# Side-chain substitutions in a nanobody designed against a Methanobacteriales HIT domain-containing protein

Target sequence: MGGLGVKFDGYGFGKYLYERKRWVVFLAPNQSNLGTCVVVLKRREEFLGNLKKDEWDEMLLIISELENAVREAFGAAMFNWGVLLNSFYRENTSPPQLHWHFIPRYRNEVVVNGEVFDDPFFGYMRPRPPRNISEETLQEIRNKMLAWIKR

Starting nanobody (VHH) sequence: EVQLVESGGGLVEAGGSLRLSCVASGLIYLIRSLAWFRQVPGQEREFVSHIDVKKGTTYYADSVKGRFTISRDNAKNAMYLQMNELKPDDTAVYYCAAAYSAPSNISKPSNYDFWGQGTQVTVSS

In silico complex, binder last:
């Protein structure tokens, strides 16, 4: 029995940013790439190919909103998007839940709340160590992005 | 959206017990943190207790430690606060709160995304 909202499952995708009818958007805990978000489907679903038409339509809106927000707030140069479910299958601790990763990329350094964010491997998909930032900096990232997202 | 509904408040004599319930509905699979806060009129909301949904770890304010127990029942989508050895100082409106994240400061009300409407607990001397 796996209906939406049936159980407390304890999924932790990050800091709440905003939501729409079908999706919730979080700031990822790892901010090595400034403004990285996780976009989580509200309906319990594992597979990308099972998305419904209205879920796809709303995802298009969210893509536009997030790309605009990081471009305007931080000067992002381009964006990486992906559905990467690896940890659910490696760890087997929670049922897989469909979500998109949104990873802004930068040609130049950006300073937020006195912390410097760079992208030294711009143009490449190289792993980076997780970056823990202060709660205050995370809140400032959130505030700057929300200024460009209509509620 | 997540909706939280508290129940179980009431009038009780000092030394007595009450059990508060918080039933959740909506998008609850994304909830990582559940908490109880309380408020006396004219004062800020005060942290009472917290449970990490995934880890099961519980935390209590010093003023209630040893007397109050937070728990949950996943089958019923509910959180409980068992309040024993009640004192007049425990009189307050009790609020259920939930968050999508595991906040670094569990006692700060601004770190919680959803709130119930509250249930009154009154402890007579």
């Amino acid at each position: 029995m796996g209906g939406l909202g049936v159980k407390f499952d304890g999924y932790g995708f990050g800091k709440y940013l905003y939501e729409r009818k079908r999706w919730v958007v979080f700031l990822a805990p790892n901010q090595s790439n400034l403004g990285t978000c996780v976009v989580v489907l509200k309906r319990r679903e594992e597979f990308l190919g099972n998305l419904k038409k209205d879920e796809w339509d709303e995802m298009l809106l969210i893509i536009s909103e997030l790309e605009n927000a990081v471009r305007e707030a931080f000067g992002a140069a381009m964006f990486n998007w992906g559905v990467l479910l690896n940890s659910f299958y490696r760890e087997n601790t929670s049922p897989p839940q469909l979500h998109w990763h949104f990873i802004p990329r930068y040609r130049n350094e950006v300073v937020v709340n006195g912390e410097v964010f760079d992208d030294p491997f711009f143009g490449y998909m190289r792993p980076r160590p997780p970056r823990n930032i202060s709660e205050e900096t995370l809140q400032e990232i959130r505030n700057k992005m929300l200024a460009w997202i209509k509620r | 959206e997540v909706q939280l509904v508290e129940s179980g408040g009431g009038l009780v004599e000092a030394g007595g017990s009450l059990r508060l319930s918080c039933v959740a509905s909506g998008l609850i699979y994304l909830i990582r943190s559940l908490a109880w806060f309380r408020q006396v009129p004219g004062q800020e909301r005060e942290f009472v207790s917290h449970i990490d949904v995934k880890k099961g770890t519980t935390y209590y304010a010093d003023s209630v430690k040893g007397r109050f127990t937070i728990s949950r029942d996943n089958a019923k989508n509910a959180m409980y606060l068992q309040m024993n050895e009640l004192k007049p100082d425990d009189t307050a409106v009790y609020y259920c709160a939930a968050a999508y994240s595991a906040p670094s400061n569990i006692s700060k009300p601004s770190n919680y995304d959803f709130w119930g409407q509250g249930t009154q607990v009154t402890v007579s001397s």

The site on the HIT domain-containing protein centred on a glycine-rich loop near the N terminus, from L4 to G14. It extended to the strand residues Y16, V24 and F26, the segment from L41 to R44, Q97 in another loop, and E135 in a helix. The starting nanobody met this surface with all three CDRs and several framework residues. Numbering is sequential along each chain and follows no antibody scheme.

All structures and outcomes described here were computed, not measured. Each design was made from the incumbent, the best design up to that point, and compared with it. A substitution was carried forward only where stated.

## Nonpolar contacts with target F26 and F8

Y100E, in CDR3, ranked far lower than the starting design. Binder Y100 had rested against the aromatic rings of target Y16 and F26, whereas the glutamate variant could not be placed reliably on the target. Its contacts were therefore unknown, but a carboxylate is costly to remove from water and was probably a poor match for this nonpolar patch.

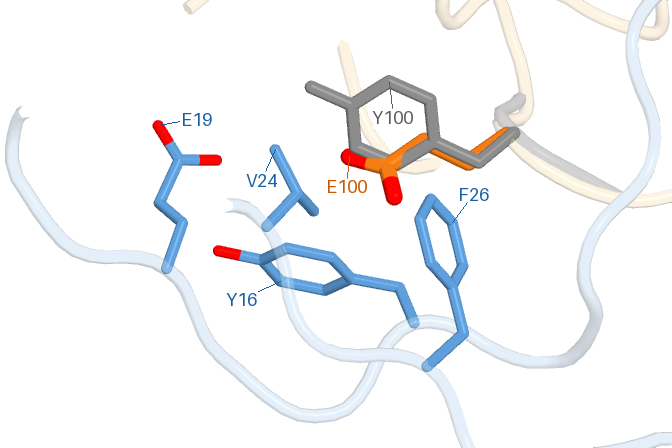
Y100E is overlaid on the earlier design's pose, with the old side chain in gray, the new one in orange, and target Y16, E19, V24 and F26 in blue. Throughout, dashed lines are the polar contacts of just the one model drawn; a bond that most other predictions lack is treated as absent in the text.

Predicted affinity also decreased sharply with L30R, in CDR1. The leucine had occupied a hydrophobic surface formed by target F13, V24 and F26. With arginine, no dependable binding arrangement emerged, suggesting that this surface could not accommodate a longer side chain ending in a charge.

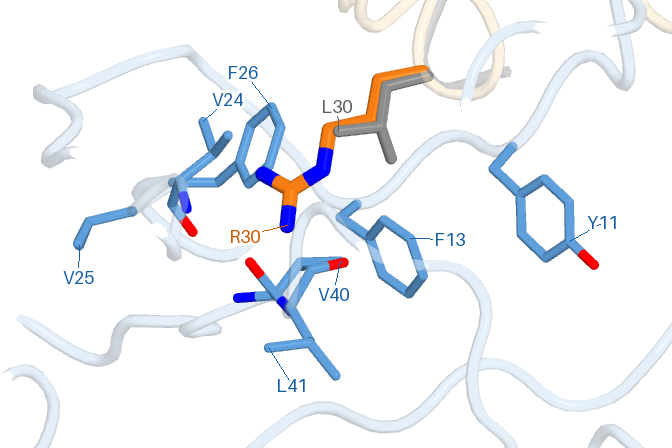
L30R is overlaid on the earlier design's pose, near target F13, V24 and F26.

The design carrying L34N, also in CDR1, was predicted to bind much worse. Binder L34 had contacted target F8, as had binder A24, I28, I31 and V53, and the modelled complex became uncertain without it. Asparagine is not much smaller than leucine, so its polar amide was a likely source of trouble in this nonpolar enclosure.

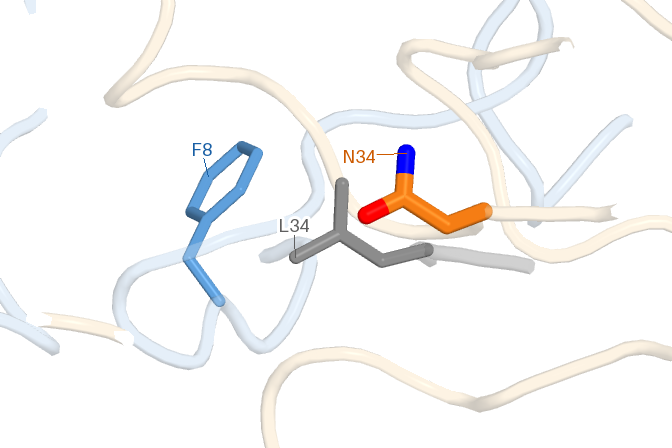
L34N is shown beside target F8.

## Around the glycine-rich loop

Y29Q, in CDR1, lowered the ranking. The tyrosine had lain against target D9, Y11, K42, R44 and Q97, with hydrogen bonds to Q97 and the L41 backbone. Glutamine offered only a hydrogen bond to the backbone of target K42. Elsewhere, binder N74 lost its bond to the target F8 backbone, and binder S104 its bond to target E135. The flexible amide apparently could not replace the broad contact surface of a ring.

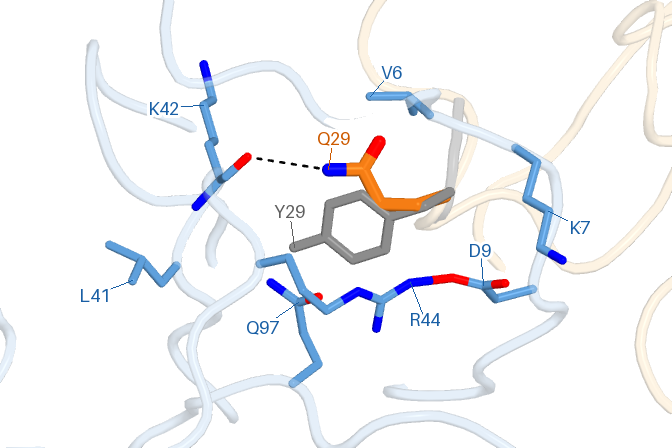
Y29Q is shown with target D9, L41, K42, R44 and Q97.

S101R, in CDR3, left predicted affinity essentially unchanged and was not retained. Serine had only grazed target G14, while arginine lay along G14 and K15 and formed a salt bridge with E135. Binder Y29 also gained a backbone hydrogen bond with target Y11. However, the arginine sat near the positive charge of target K15, and binder S104 no longer bonded to E135, so gains and losses may have cancelled.

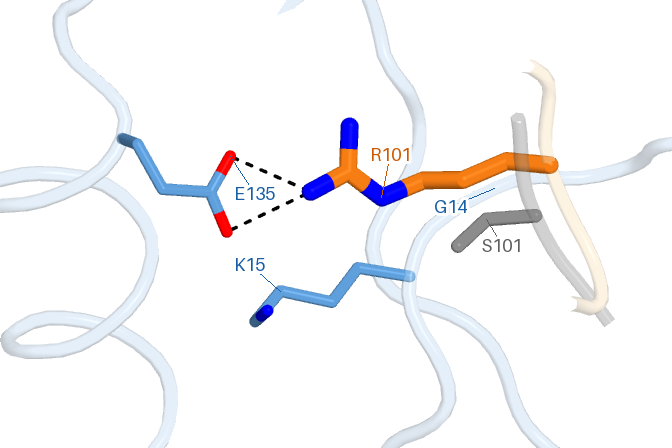
S101R is shown with target G14, K15 and E135.

With K54Q, in CDR2, the nanobody was predicted to bind worse. Lysine and glutamine both contacted target G10, and the only loss was the hydrogen bond from binder N74 to the target F8 backbone. The contacts at position 54 itself did not explain the result.

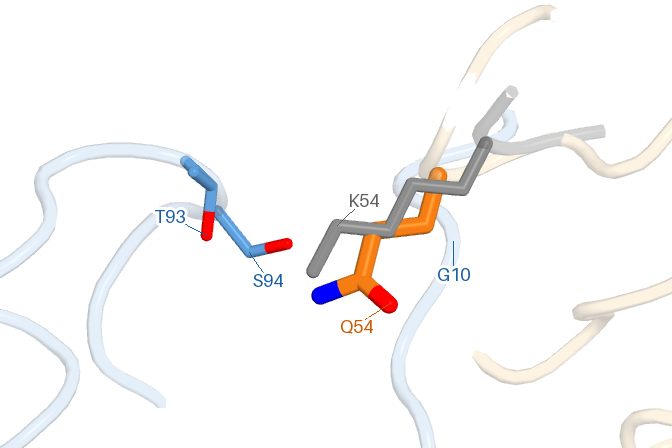
K54Q is shown with target G10, T93 and S94.

Y29T, in CDR1, produced a large decrease in predicted affinity. Tyrosine had spanned the gap between the target's glycine-rich loop and the region around K42, but the threonine variant had no well-defined position on the target. Together with Y29Q, this suggested that the site needed a large side chain, with the short, branched threonine filling it even less well than glutamine.

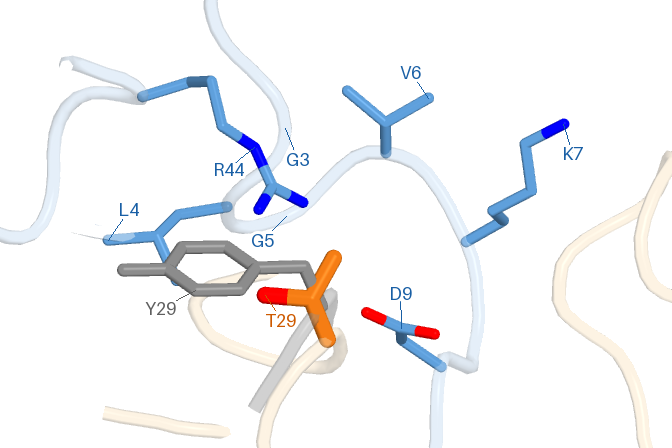
Y29T is shown with target G3 to K7, D9 and R44.

## The Y16 and F26 surface and the surroundings of F8

Y100M, in CDR3, ranked higher than the starting design and became the incumbent. Methionine kept the contact with target F26 but gave up Y16, which binder F114 now touched, and binder D113 gained a salt bridge with target K15. The improvement came despite the loss of hydrogen bonds from binder Y29 to target Q97 and from binder N74 to the target F8 backbone. A slimmer, flexible side chain may have let CDR3 settle more closely while preserving the nonpolar character that glutamate lacked.

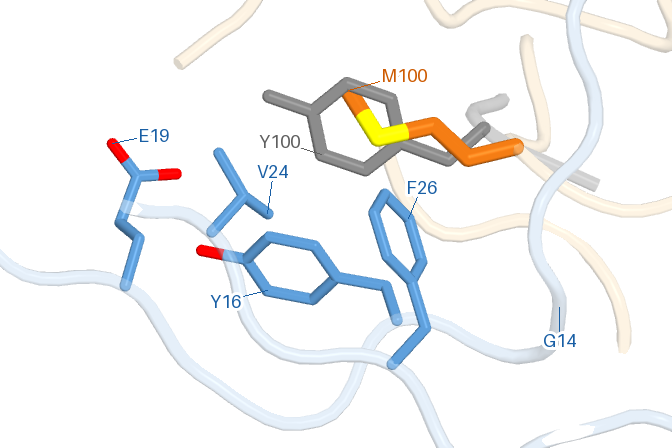
Y100M is shown with target G14, Y16, E19, V24 and F26.

Adding V53P, in CDR2, to this incumbent decreased predicted affinity. Valine had touched target F8 and G10, whereas proline reached only F8. Binder Y29 gained a backbone hydrogen bond with target G10, and binder K54 a contact with target D9, but the salt bridge between binder D113 and target K15 disappeared. Proline's restricted backbone may have shifted how the nanobody sat.

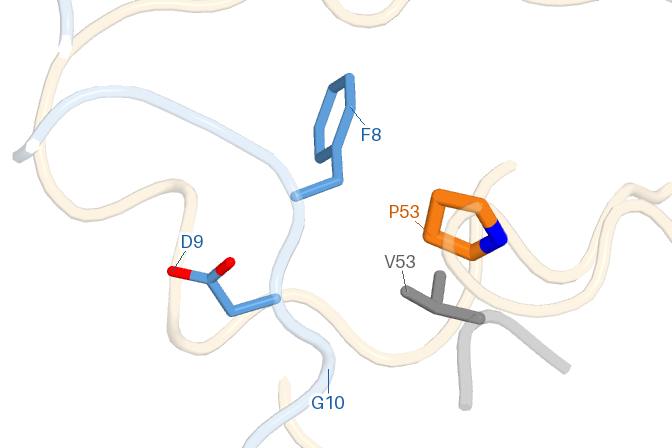
V53P is shown with target F8, D9 and G10.

The I28P design, altered in CDR1, ranked below the incumbent. Isoleucine had run alongside target V6, K7 and F8, and proline retained only F8. Its compact ring probably covered too little of this stretch of the loop.

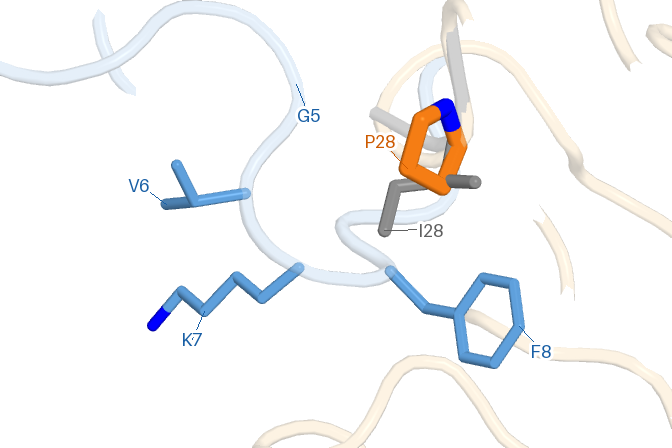
I28P is shown with target G5, V6, K7 and F8.

I28M was likewise predicted to bind worse. Methionine maintained contact with target K7 and F8 but lost V6. Hydrophobicity alone thus seemed insufficient at binder position 28, where the branched shape of isoleucine may have been the closer fit.

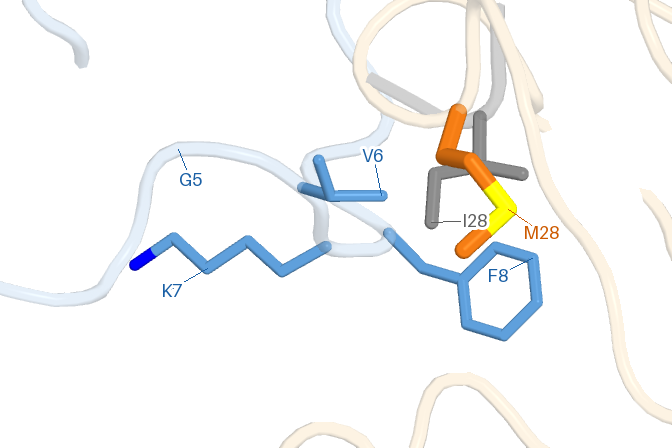
I28M is shown with target G5, V6, K7 and F8.

Predicted affinity fell steeply with F114S, in CDR3. In the incumbent, the phenylalanine leaned on target Y16, while serine made no consistent contact with the target. This suggested that the aromatic pairing mattered once binder position 100 no longer covered Y16, although the ring may also have supported the shape of CDR3.

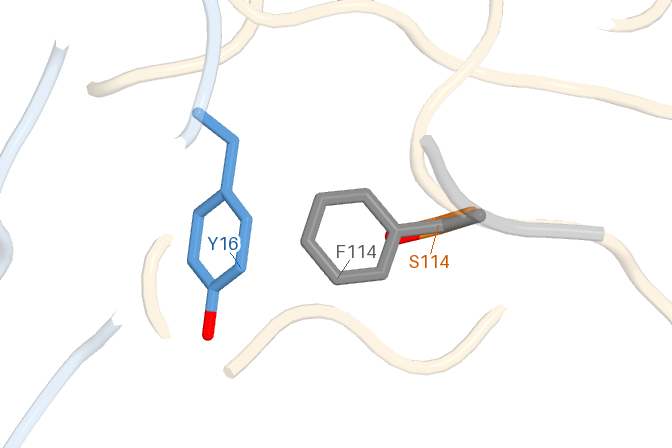
F114S is shown beside target Y16.

M100K, also in CDR3, ranked far below the incumbent. Methionine had sat against target F26, but the lysine variant yielded no trustworthy model of the complex. Both side chains are long and unbranched, which pointed to charge as the difficulty. Given the earlier result with glutamate, this position appeared to tolerate neither sign of charge.

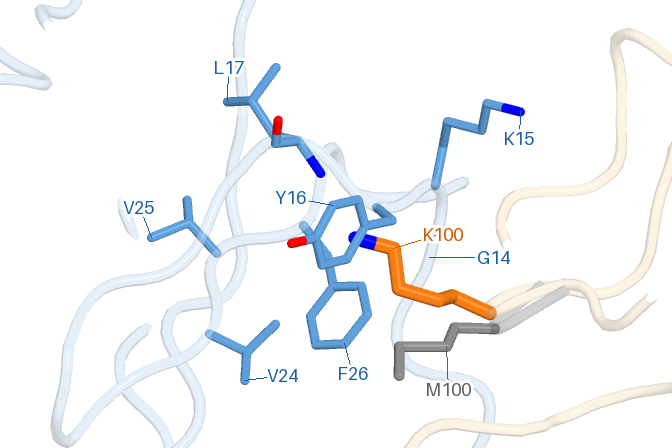
M100K is overlaid on the earlier design's pose, near target K15, Y16, V24 and F26.

## Along the target chain from G5 to K15

Y29W, in CDR1, increased predicted affinity and was carried forward alongside Y100M. Tryptophan preserved the tyrosine's contacts with target D9, Y11, R44 and Q97, and it lay against K42 in place of hydrogen bonds to the L41 and K42 backbone. Its own backbone, previously paired with target Y11, now also bonded to the backbone of K7 and G10. Binder N105 gained a backbone hydrogen bond to target E135. In keeping with the glutamine and threonine results, a large aromatic ring seemed to suit this site, perhaps by holding CDR1 in register with the target loop.

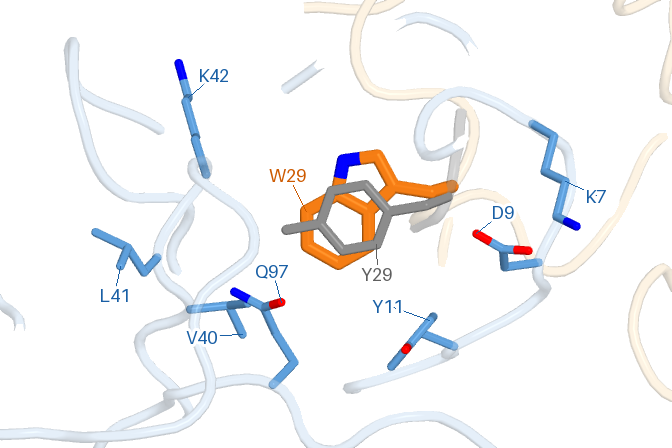
Y29W is shown with target K7, D9, Y11, V40, K42 and Q97.

With N111R, in CDR3, the design was predicted to bind better, and it replaced the incumbent. Asparagine had hydrogen-bonded to target E135, whereas arginine made a backbone hydrogen bond to target K15. Binder S104 and N105 also released E135, while new backbone pairings joined binder L30 to target G12 and binder M100 to target F13 and G14. The arginine formed no salt bridge, so the benefit plausibly came from a rearrangement that exchanged bonds to the helix for closer pairing with the loop.

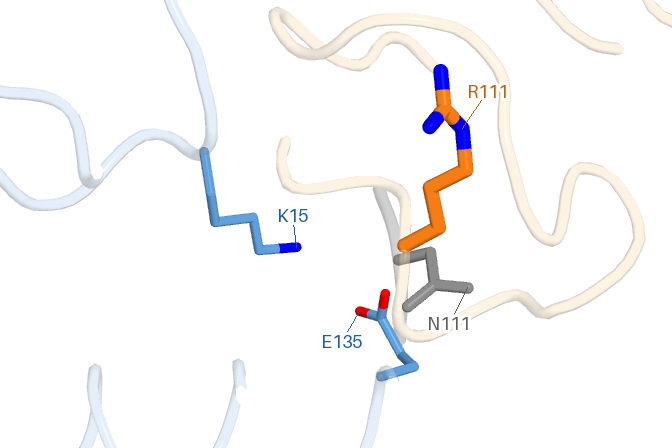
N111R is shown with target K15 and E135.

I28M, repeated in CDR1 of this new incumbent, ranked far lower. Isoleucine had contacted target G5, V6, K7 and F8, and this time methionine lost K7. Binder W29 also lost target V40, and new contacts from binder I31 to target F8 and binder M100 to target Y16 did not compensate. The result again pointed to a preference for isoleucine's shape, although the contacts did not clearly explain the larger penalty.

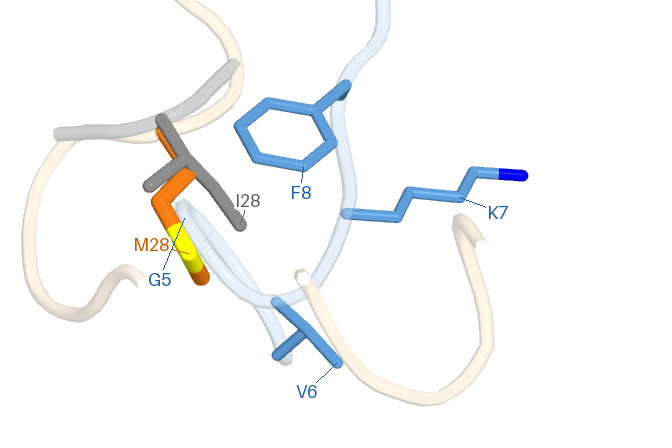
I28M is shown beside target G5 to F8.

## The assembled interface

The best design overall carried Y29W, Y100M and N111R. It ranked far higher than the starting nanobody, and its interface was predicted with confidence.

Final nanobody sequence: EVQLVESGGGLVEAGGSLRLSCVASGLIWLIRSLAWFRQVPGQEREFVSHIDVKKGTTYYADSVKGRFTISRDNAKNAMYLQMNELKPDDTAVYYCAAAMSAPSNISKPSRYDFWGQGTQVTVSS

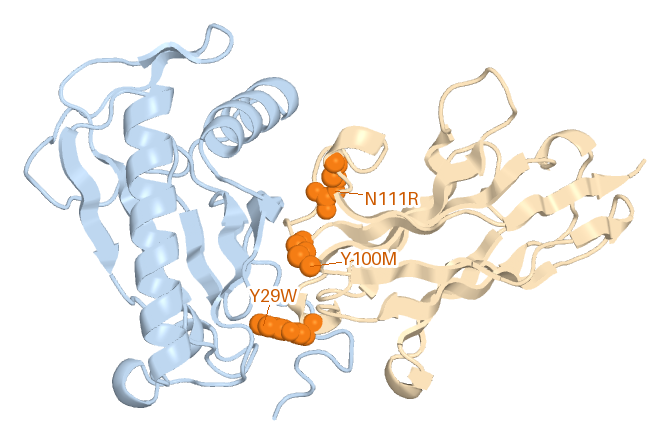
The whole final complex is shown with the target in pale blue, the binder in pale orange, and the side chains that differ from the start as orange spheres.

The predictions favored a binder that paired its backbone with the target's glycine-rich loop while covering the nearby aromatic side chains. Binder W29, L30, M100 and S101 supplied that pairing from target G10 to G14. In CDR1, the preferred residues were a branched isoleucine at 28, a large aromatic at 29, and a nonpolar leucine at 30 against target F13 and F26. Binder L34 and V53 helped enclose target F8, and lysine, which in the final model hydrogen-bonded to target T93, was preferred to glutamine at 54.

In CDR3, the predictions favored a flexible, uncharged methionine at 100 against target F26, an aromatic at 114 against target Y16, and arginine over asparagine at 111. Salt bridges from binder D113 to target K15 and binder K108 to target E136 were present, but neither was tested by substitution.

The changes to avoid, by these predictions, were charged side chains at binder positions 30 and 100, smaller polar residues at 29, 34 and 114, proline at 28 and 53, and methionine at 28. An added salt bridge to target E135 brought no net gain, and hydrogen bonds to that residue could be given up when the binder followed the glycine-rich loop more closely.